# Side-chain changes in a minibinder against the nucleotidase YjjG

The starting design was a 64-residue minibinder that laid its first strand alongside a strand of the target and rested its second helix on the neighbouring surface. The target was the pyrimidine 5'-nucleotidase YjjG from Gammaproteobacteria, possibly only one domain of it. All structures and binding outcomes here were predicted by a model, not measured.

Target sequence: MKWDWIFFDADETLFTFDSFTGLQRMFLDYSVTFTAEDFQDYQAVNKPLWVDYQNGAITSLQLQHGRFESWAERLNVEPGKLNEAFINAMAEICTPLPGAVSLLNAIRGNAKIGIITNGFSALQQVRLERTGLRDYFDLLVISEEVGVAKPNKKIFDYALEQAGILTVHAC

Starting binder: MKVIIIDTEIVRIYDDDGDEVFRFNIKEIKTYEDLIKKFKNFDMDEKILKELFKYFKYKMFYLN

Predicted starting complex, target first:
């Protein structure tokens, strides 16, 4: 039996996701030395917002801006500007996980390859461009664009429908 | 037509009708033989299985 599709998560699966380093990098442009204690405070805000996003309680934009409300006020800048700078910093530091490219090469030509991610669309686009890996992926399934996040069954069903696989309930 | 979804820790396998027919956690894979057992009922290219095993080792190290 041949496999038609292999889908991957992106963050901490295909790519490194070092948000502490990304935040340090971004805040240096604002003359801020971002400490480990600052990161603990950031995660105390960030983690609940991700739960709310994954449960559908808030939008992707509310999450992205909301995690920076306190720092934006302290620095007298817009939260969206900090978010944009953070996404760019993350894209600059990301690399494929060890073994990821070798695995993708082994699959290529034997099955189609896709991504299913809860990560933000803006990061996906810049990161694929910068790593040079865009051509490996035949399908990108991004929760922000679909309107539902993992682990909701609907995003997996959406990916299967886009791959040309019919669900029992769709038939 | 078969589909694999490799999420953060859970691997899900779907049949031609889009039904999930198998799943496992990557933490269950300690040896290459463990991975072969997970795929015993699914015909997977051996080269891909070897690369998948190496990749799972790196991913588990990274996640820890």
């Amino acid at each position: 039996m041949k496999w038609d599709w292999i889908f991957f998560d992106a963050d901490e699966t295909l790519f490194t996701f070092d948000s502490f380093t990304g935040l340090q990098r971004m805040f240096l442009d604002y003359s801020v030395t971002f400490t480990a204690e600052d990161f603990q405070d950031y995660q105390a805000v960030n983690k609940p917002l991700w739960v709310d996003y994954q449960n559908g309680a808030i939008t992707s934009l509310q999450l992205q801006h909301g995690r920076f409300e306190s720092w934006a006020e302290r620095l007298n800048v817009e939260p969206g500007k900090l978010n944009e700078a953070f996404i760019n910093a993350m894209a600059e530091i990301c690399t494929p996980l060890p073994g990821a490219v070798s695995l993708l090469n082994a699959i290529r030509g034997n099955a189609k390859i896709g991504i299913i991610t809860n990560g933000f669309s803006a990061l996906q686009q810049v990161r694929l461009e910068r790593t040079g890996l865009r051509d490996y992926f035949d399908l990108l399934v991004i929760s922000e664009e679909v309107g539902v996040a993992k682990p909701n069954k609907k995003i997996f069903d959406y990916a299967l429908e886009q791959a040309g696989i019919l669900t029992v309930h769709a038939c | 037509m078969k589909v694999i979804i490799i999420d953060t820790e859970i691997v899900r396998i779907y049949d031609d009708d889009g039904d999930e027919v198998f799943r496992f956690n990557i933490k269950e894979i300690k040896t290459y033989e463990d991975l072969i057992k997970k795929f015993k009922n699914f015909d997977m290219d051996e080269k891909i299985l070897k690369e998948l095993f190496k990749y799972f080792k790196y991913k588990m190290f990274y996640l820890n």

Binder Lys2, Ile4 and Ile6 made backbone hydrogen bonds along the target from Asp4 to Asp9, and binder Asp7 formed a salt bridge with target Lys150. Binder Ile13, Phe39, Phe42 and Met44 gathered around target Trp3. The second helix covered target Leu103, Ala106 and Ile107 and reached the loop around target Thr13. This design was the first lead.

## Aspartate 17 to tyrosine, methionine 44 to isoleucine

With aspartate 17 changed to tyrosine and methionine 44 to isoleucine, the binder's engagement was predicted to be preserved. Asp17 had made a backbone hydrogen bond to target Val168, whereas tyrosine only grazed that segment, and the bond from binder Gly18 to target Leu166 also went. Ile44 took over methionine's contact with target Trp3. The starting design stayed the lead.

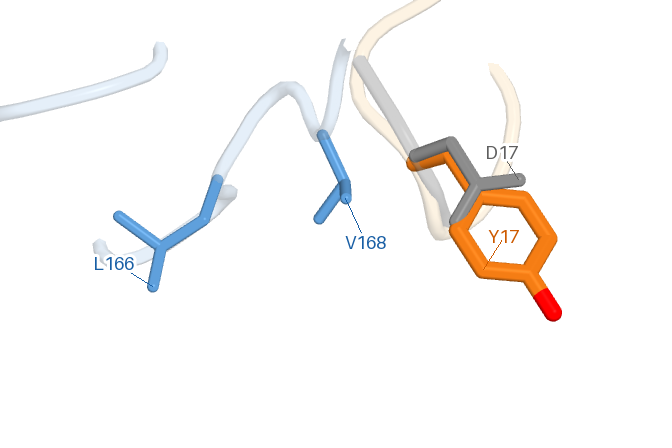
Aspartate 17 to tyrosine near target Leu166 and Val168, with the old side chain gray, the new one orange and target residues blue. In every panel, a dashed line is a polar contact in that particular model; the text goes by what most predictions agree on, which may be fewer bonds.

## Isoleucine 5 to threonine, aspartate 7 to asparagine

The computed verdict on isoleucine 5 to threonine with aspartate 7 to asparagine was steady binding, so neither was kept. Thr5 retained target Phe7 but lost target Ile116 and Phe156. Asn7 gave up the salt bridge to target Lys150, but also removed a negative charge beside target Asp9, and those effects may have offset each other.

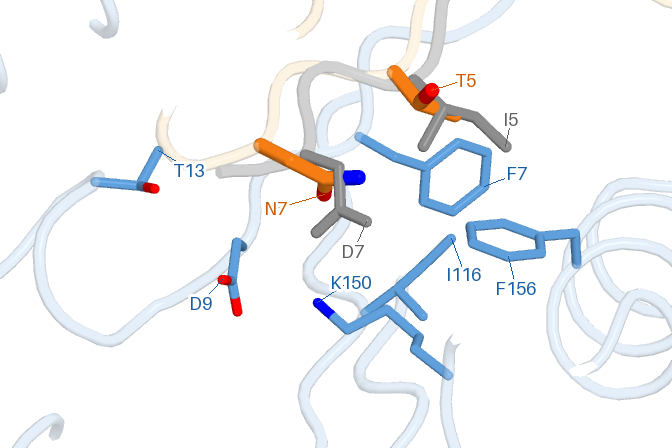
Aspartate 7 to asparagine and isoleucine 5 to threonine, with target Phe7, Asp9, Lys150 and Phe156.

## Isoleucine 4 to valine, aspartate 16 to tryptophan

Isoleucine 4 to valine with aspartate 16 to tryptophan left predicted affinity level and the lead in place. Valine, also a beta-branched residue suited to strands, kept the backbone bonds to target Trp5 and Phe7 and the contacts with target Trp3 and Ile6. Position 16 had been marginal, and tryptophan found no lasting partner.

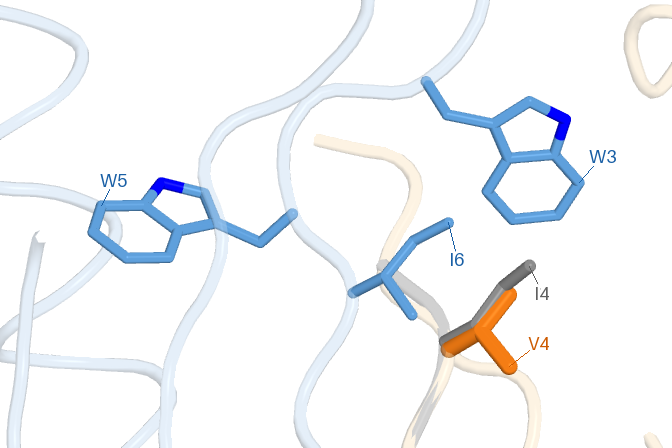
Isoleucine 4 to valine beside target Trp3, Trp5 and Ile6.

## Aspartate 16 to glutamate, aspartate 17 to threonine, methionine 44 to valine

According to the prediction, the variant with aspartate 16 to glutamate, aspartate 17 to threonine and methionine 44 to valine bound much like the current lead, which stayed. Glu16 remained peripheral, Thr17 lost the backbone bond to target Val168, and Val44 still met target Trp3. The hydrogen bonds of the loop around binder position 17 again looked dispensable.

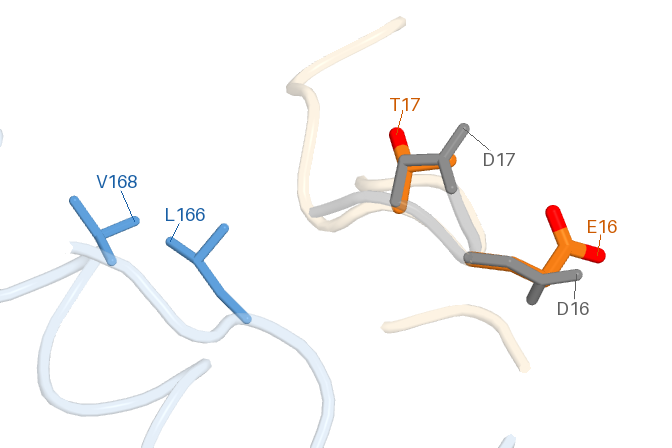
Aspartate 17 to threonine and aspartate 16 to glutamate, with target Leu166 and Val168.

## Lysine 2 to isoleucine, tyrosine 62 to arginine

Changing lysine 2 to isoleucine and tyrosine 62 to arginine was expected to impair engagement, and both were dropped. Ile2 kept lysine's contacts and added target Met1. Tyr62 had lain against target Glu12, Thr16 and Leu97 and bonded to the backbone of target Phe17. Arginine formed a salt bridge with that glutamate but lost the threonine and phenylalanine. Losing the tyrosine seems the likelier cause, though it was not tested alone.

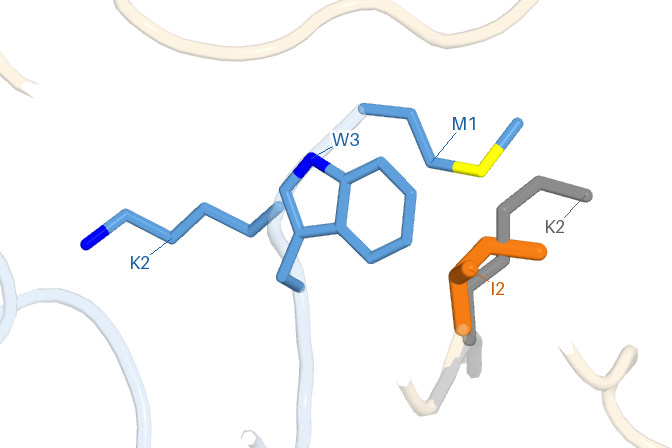
Lysine 2 to isoleucine beside target Met1, Lys2 and Trp3.

## Methionine 1 to threonine, tyrosine 55 to glutamine

For methionine 1 to threonine with tyrosine 55 to glutamine, modelled binding held steady and the lead stood. Thr1 still touched target Asp4. Gln55 lost the ring's packing against target Phe8, Thr13 and Gly99, but stayed on target Leu103 and bonded to the backbone of target Thr13 and Ala100. Polar contacts may have compensated for the lost surface.

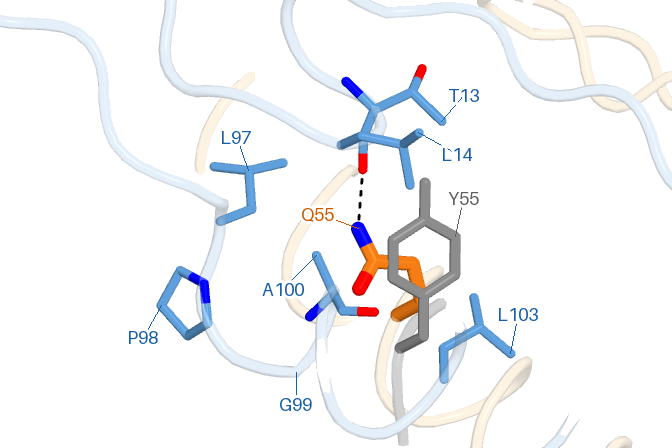
Tyrosine 55 to glutamine among target Thr13, Gly99, Ala100 and Leu103.

## Phenylalanine 42 to tryptophan, tyrosine 55 to methionine

Phenylalanine 42 to tryptophan with tyrosine 55 to methionine gave a gain in predicted affinity, and this variant became the current lead. Trp42 stayed against target Trp3. Met55 kept target Phe8, Thr13 and Leu103 while giving up tyrosine's hydrogen bond and its contacts with target Gly99 and Ala100. Elsewhere, binder Lys47 reached target Ala106 and binder Tyr58 reached target Leu97. Flexible methionine may have let the helix settle better, but either change could have been responsible.

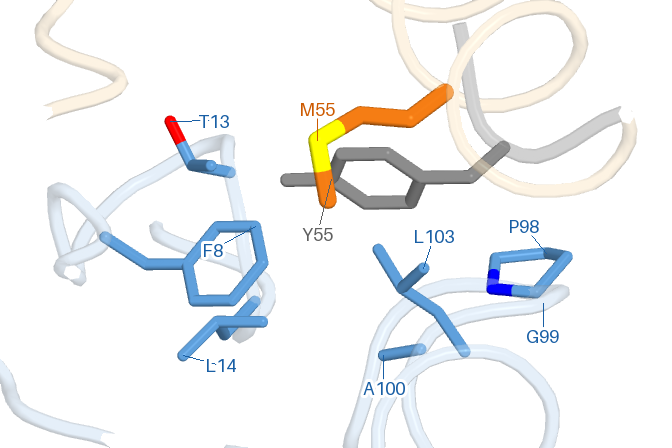
Tyrosine 55 to methionine among target Phe8, Thr13 and Leu103.

## Aspartate 15 to histidine, aspartate 16 to glutamine

The variant with aspartate 15 to histidine and aspartate 16 to glutamine was predicted to bind no differently from the new lead and was set aside. Both new residues only brushed target Ile165. Gln16 removed a like charge near target Asp4, with no evident benefit.

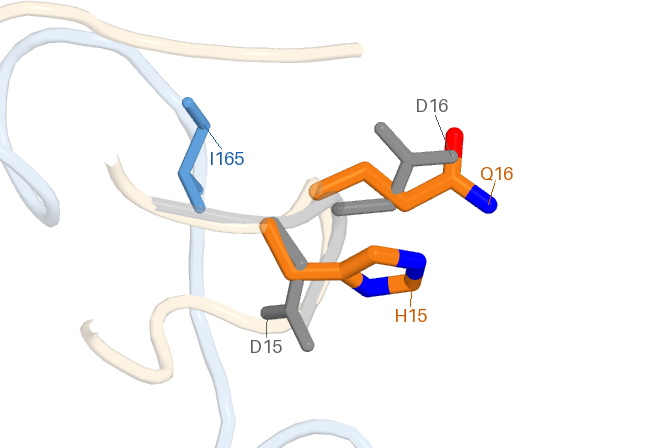
Aspartate 16 to glutamine and aspartate 15 to histidine near target Ile165.

## Isoleucine 5 to valine, leucine 52 to methionine

With isoleucine 5 changed to valine and leucine 52 to methionine, engagement was expected to be preserved, and the lead was unchanged. Val5 kept target Phe7 and Phe156 and picked up target Ile116, while Met52 largely withdrew from target Leu103. Together, these modest hydrophobic swaps seemed tolerable.

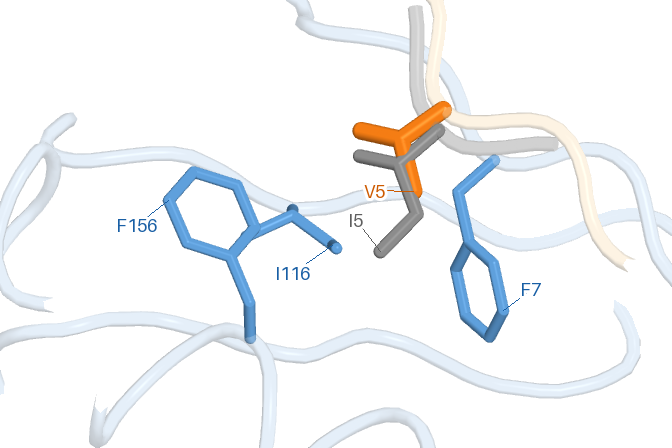
Isoleucine 5 to valine with target Phe7, Ile116 and Phe156.

## Tyrosine 14 to serine, aspartate 17 to serine, phenylalanine 39 to valine

The computed verdict on tyrosine 14 to serine, aspartate 17 to serine and phenylalanine 39 to valine was weaker binding, so none was kept. Ser14 scarcely reached target Leu160, where the tyrosine had rested, and Val39 lost target Trp3. Position 17 was peripheral before and after, so the loss of one or both aromatic rings was the probable cause.

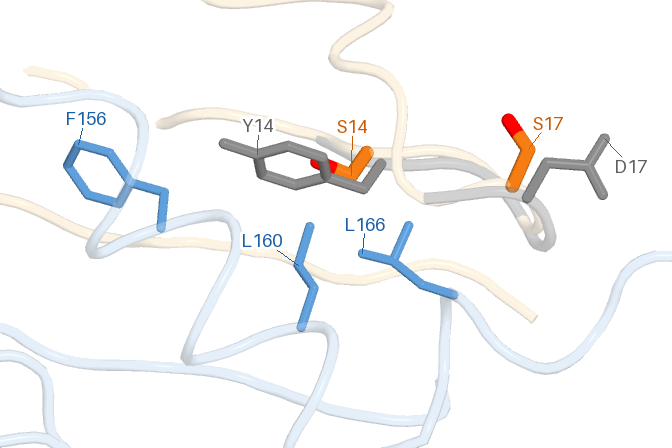
Aspartate 17 to serine and tyrosine 14 to serine, with target Phe156, Leu160 and Leu166.

## Aspartate 19 to isoleucine, aspartate 43 to glutamine

Aspartate 19 to isoleucine with aspartate 43 to glutamine matched the current lead in predicted affinity without replacing it. Ile19 lost only a glancing contact with target Val168. Position 43 bonded to target Trp3 through its backbone, which glutamine could do equally well.

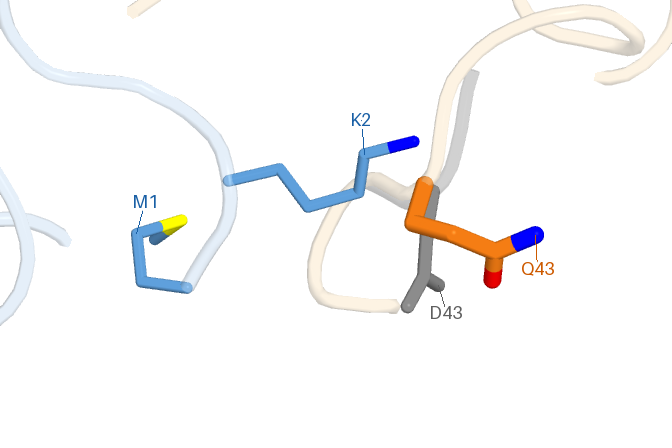
Aspartate 43 to glutamine near target Met1 and Lys2.

## Aspartate 7 to isoleucine, leucine 52 to valine

In the prediction, the variant with aspartate 7 to isoleucine and leucine 52 to valine bound worse than the current lead and was discarded. Ile7 lost the salt bridge to target Lys150, met target Ile6 and Phe8, and made the backbone bonds to target Phe7 and Asp9 that binder Ile6 made in the lead. Binder Val3 now paired with target Asp4, suggesting that the strand had slipped by a residue. Val52 also fell away from target Leu103, so the blame could be shared.

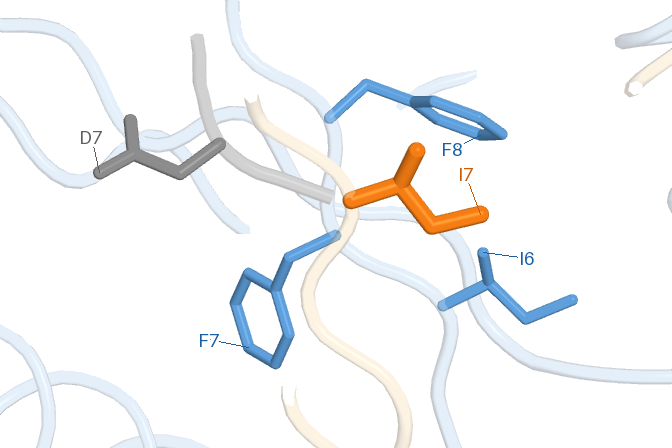
Aspartate 7 to isoleucine with target Ile6, Phe7 and Phe8, the old binder laid onto the new pose.

## Aspartate 7 to alanine, aspartate 43 to lysine

Changing aspartate 7 to alanine and aspartate 43 to lysine was predicted to impair engagement, and the lead stood. Ala7 touched target Phe156 but lost target Lys150, while Lys43 kept the backbone bond to target Trp3. Since asparagine had been tolerated at position 7, polarity there may have mattered more than the salt bridge itself. An effect of the charge reversal at position 43 could not be excluded.

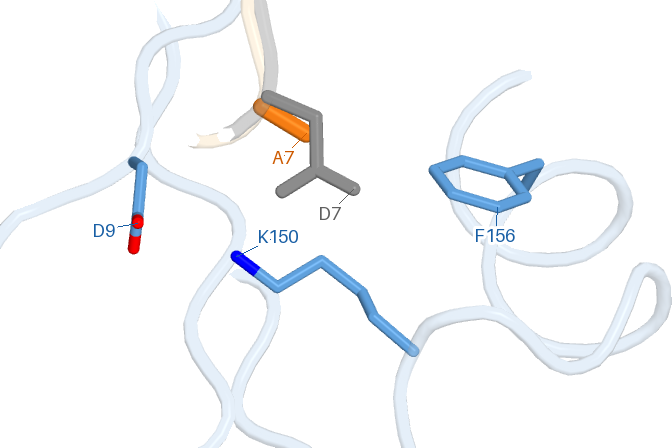
Aspartate 7 to alanine with target Asp9, Lys150 and Phe156.

## Lysine 2 to asparagine, isoleucine 6 to glycine, aspartate 7 to methionine

For lysine 2 to asparagine, isoleucine 6 to glycine and aspartate 7 to methionine together, modelled binding worsened, and all were dropped. Asn2 lost the backbone bonds to target Asp4 and Trp5, and Gly6 those to target Phe7 and Asp9. Met7 exchanged target Lys150 for target Phe8. Glycine and asparagine are poor strand formers, so the pairing plausibly frayed at both ends.

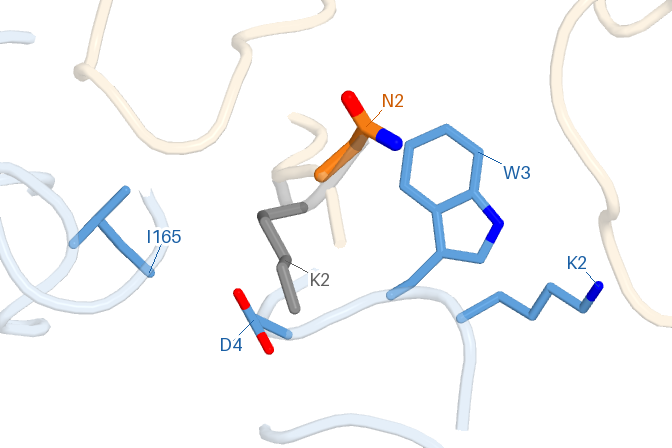
Lysine 2 to asparagine near target Lys2, Trp3 and Asp4.

## Lysine 2 to tyrosine, asparagine 64 to glutamine

Lysine 2 to tyrosine with asparagine 64 to glutamine left predicted affinity about equal and was not carried forward. Tyr2 kept the backbone bond to target Asp4, swapped target Trp5 for target Lys2 as a bonding partner, and leaned on target Trp3. Position 64 made no lasting contact in either form.

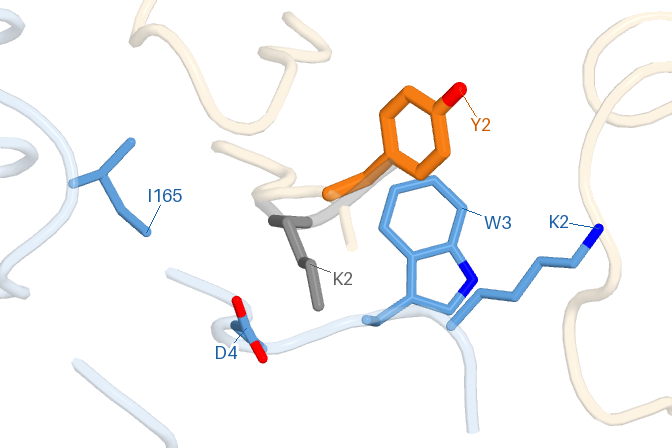
Lysine 2 to tyrosine near target Lys2, Trp3 and Asp4.

## Isoleucine 4 to leucine, aspartate 43 to asparagine, isoleucine 48 to valine

The variant with isoleucine 4 to leucine, aspartate 43 to asparagine and isoleucine 48 to valine was computed to bind like the current lead, which remained. Leu4 preserved the strand pairing and added target Ile6, Asn43 kept its backbone bond to target Trp3, and Val48 still covered target Ala106 and Ile107.

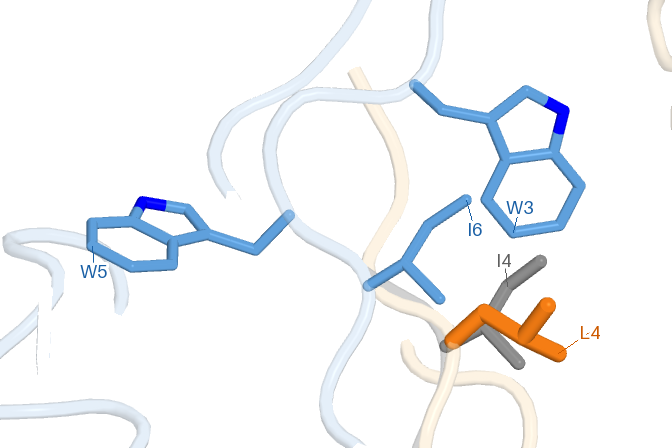
Isoleucine 4 to leucine beside target Trp3, Trp5 and Ile6.

## Valine 3 to threonine, threonine 8 to asparagine, tryptophan 42 to isoleucine

With valine 3 changed to threonine, threonine 8 to asparagine and tryptophan 42 to isoleucine, engagement was predicted to be enhanced, and this variant took the lead. Thr3, shaped much like valine, kept target Trp5, Phe7 and Leu160 but lost target Ile165. Asn8 gave up a hydrogen bond to target Asp9. Ile42 stayed on target Trp3, although binder Ile13 and Phe39 left it. Binder Met1, Ile6 and Asp7 gained target Gly164, Ile6 and Phe156, respectively. These mixed contacts did not clearly explain the gain or single out one change.

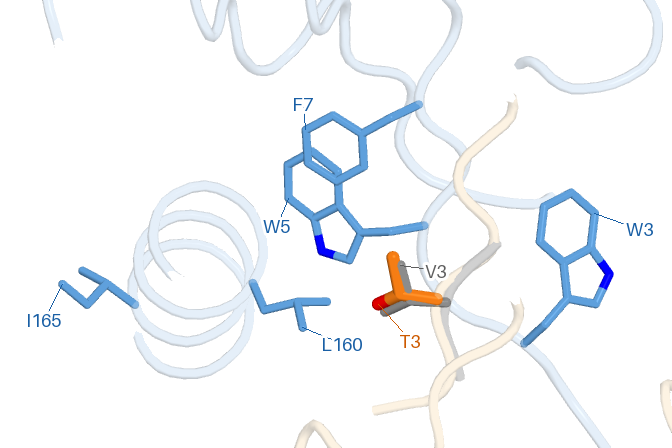
Valine 3 to threonine among target Trp5, Phe7, Leu160 and Ile165.

## The final design and what the target favors

That variant was the best overall, with a confidently modelled interface and better predicted binding than the start. It differed from the starting binder by valine 3 to threonine, threonine 8 to asparagine, phenylalanine 42 to isoleucine and tyrosine 55 to methionine.

Final binder: MKTIIIDNEIVRIYDDDGDEVFRFNIKEIKTYEDLIKKFKNIDMDEKILKELFKMFKYKMFYLN

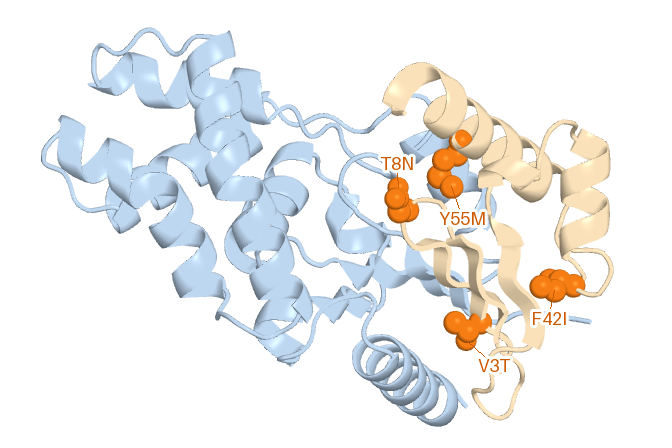
The final complex, with the target pale blue, the binder pale orange and side chains that differ from the start as orange spheres.

Every variant combined changes, so preferences at single positions remain inferences. The predictions favor an intact binder strand from positions 2 to 6, paired with target Asp4 to Asp9. That means strand-forming side chains: valine or threonine at 3, an aliphatic residue at 4, a beta-branched one at 5 and isoleucine at 6. At position 7, near target Asp9 and Lys150, they favor a short polar residue such as aspartate or asparagine.

Around the strand, they favor hydrophobic residues at binder positions 42 and 44 against target Trp3, with no need for a ring at 42, and at 48 and 52 against the target helix. Methionine at 55 was present in both improved designs, while the binder loop from 15 to 19 offered little. The changes to avoid are those that accompanied weaker predicted binding: nonpolar residues at 7, poor strand formers at 2 and 6, and removal of the aromatic side chains at 14, 39 and 62.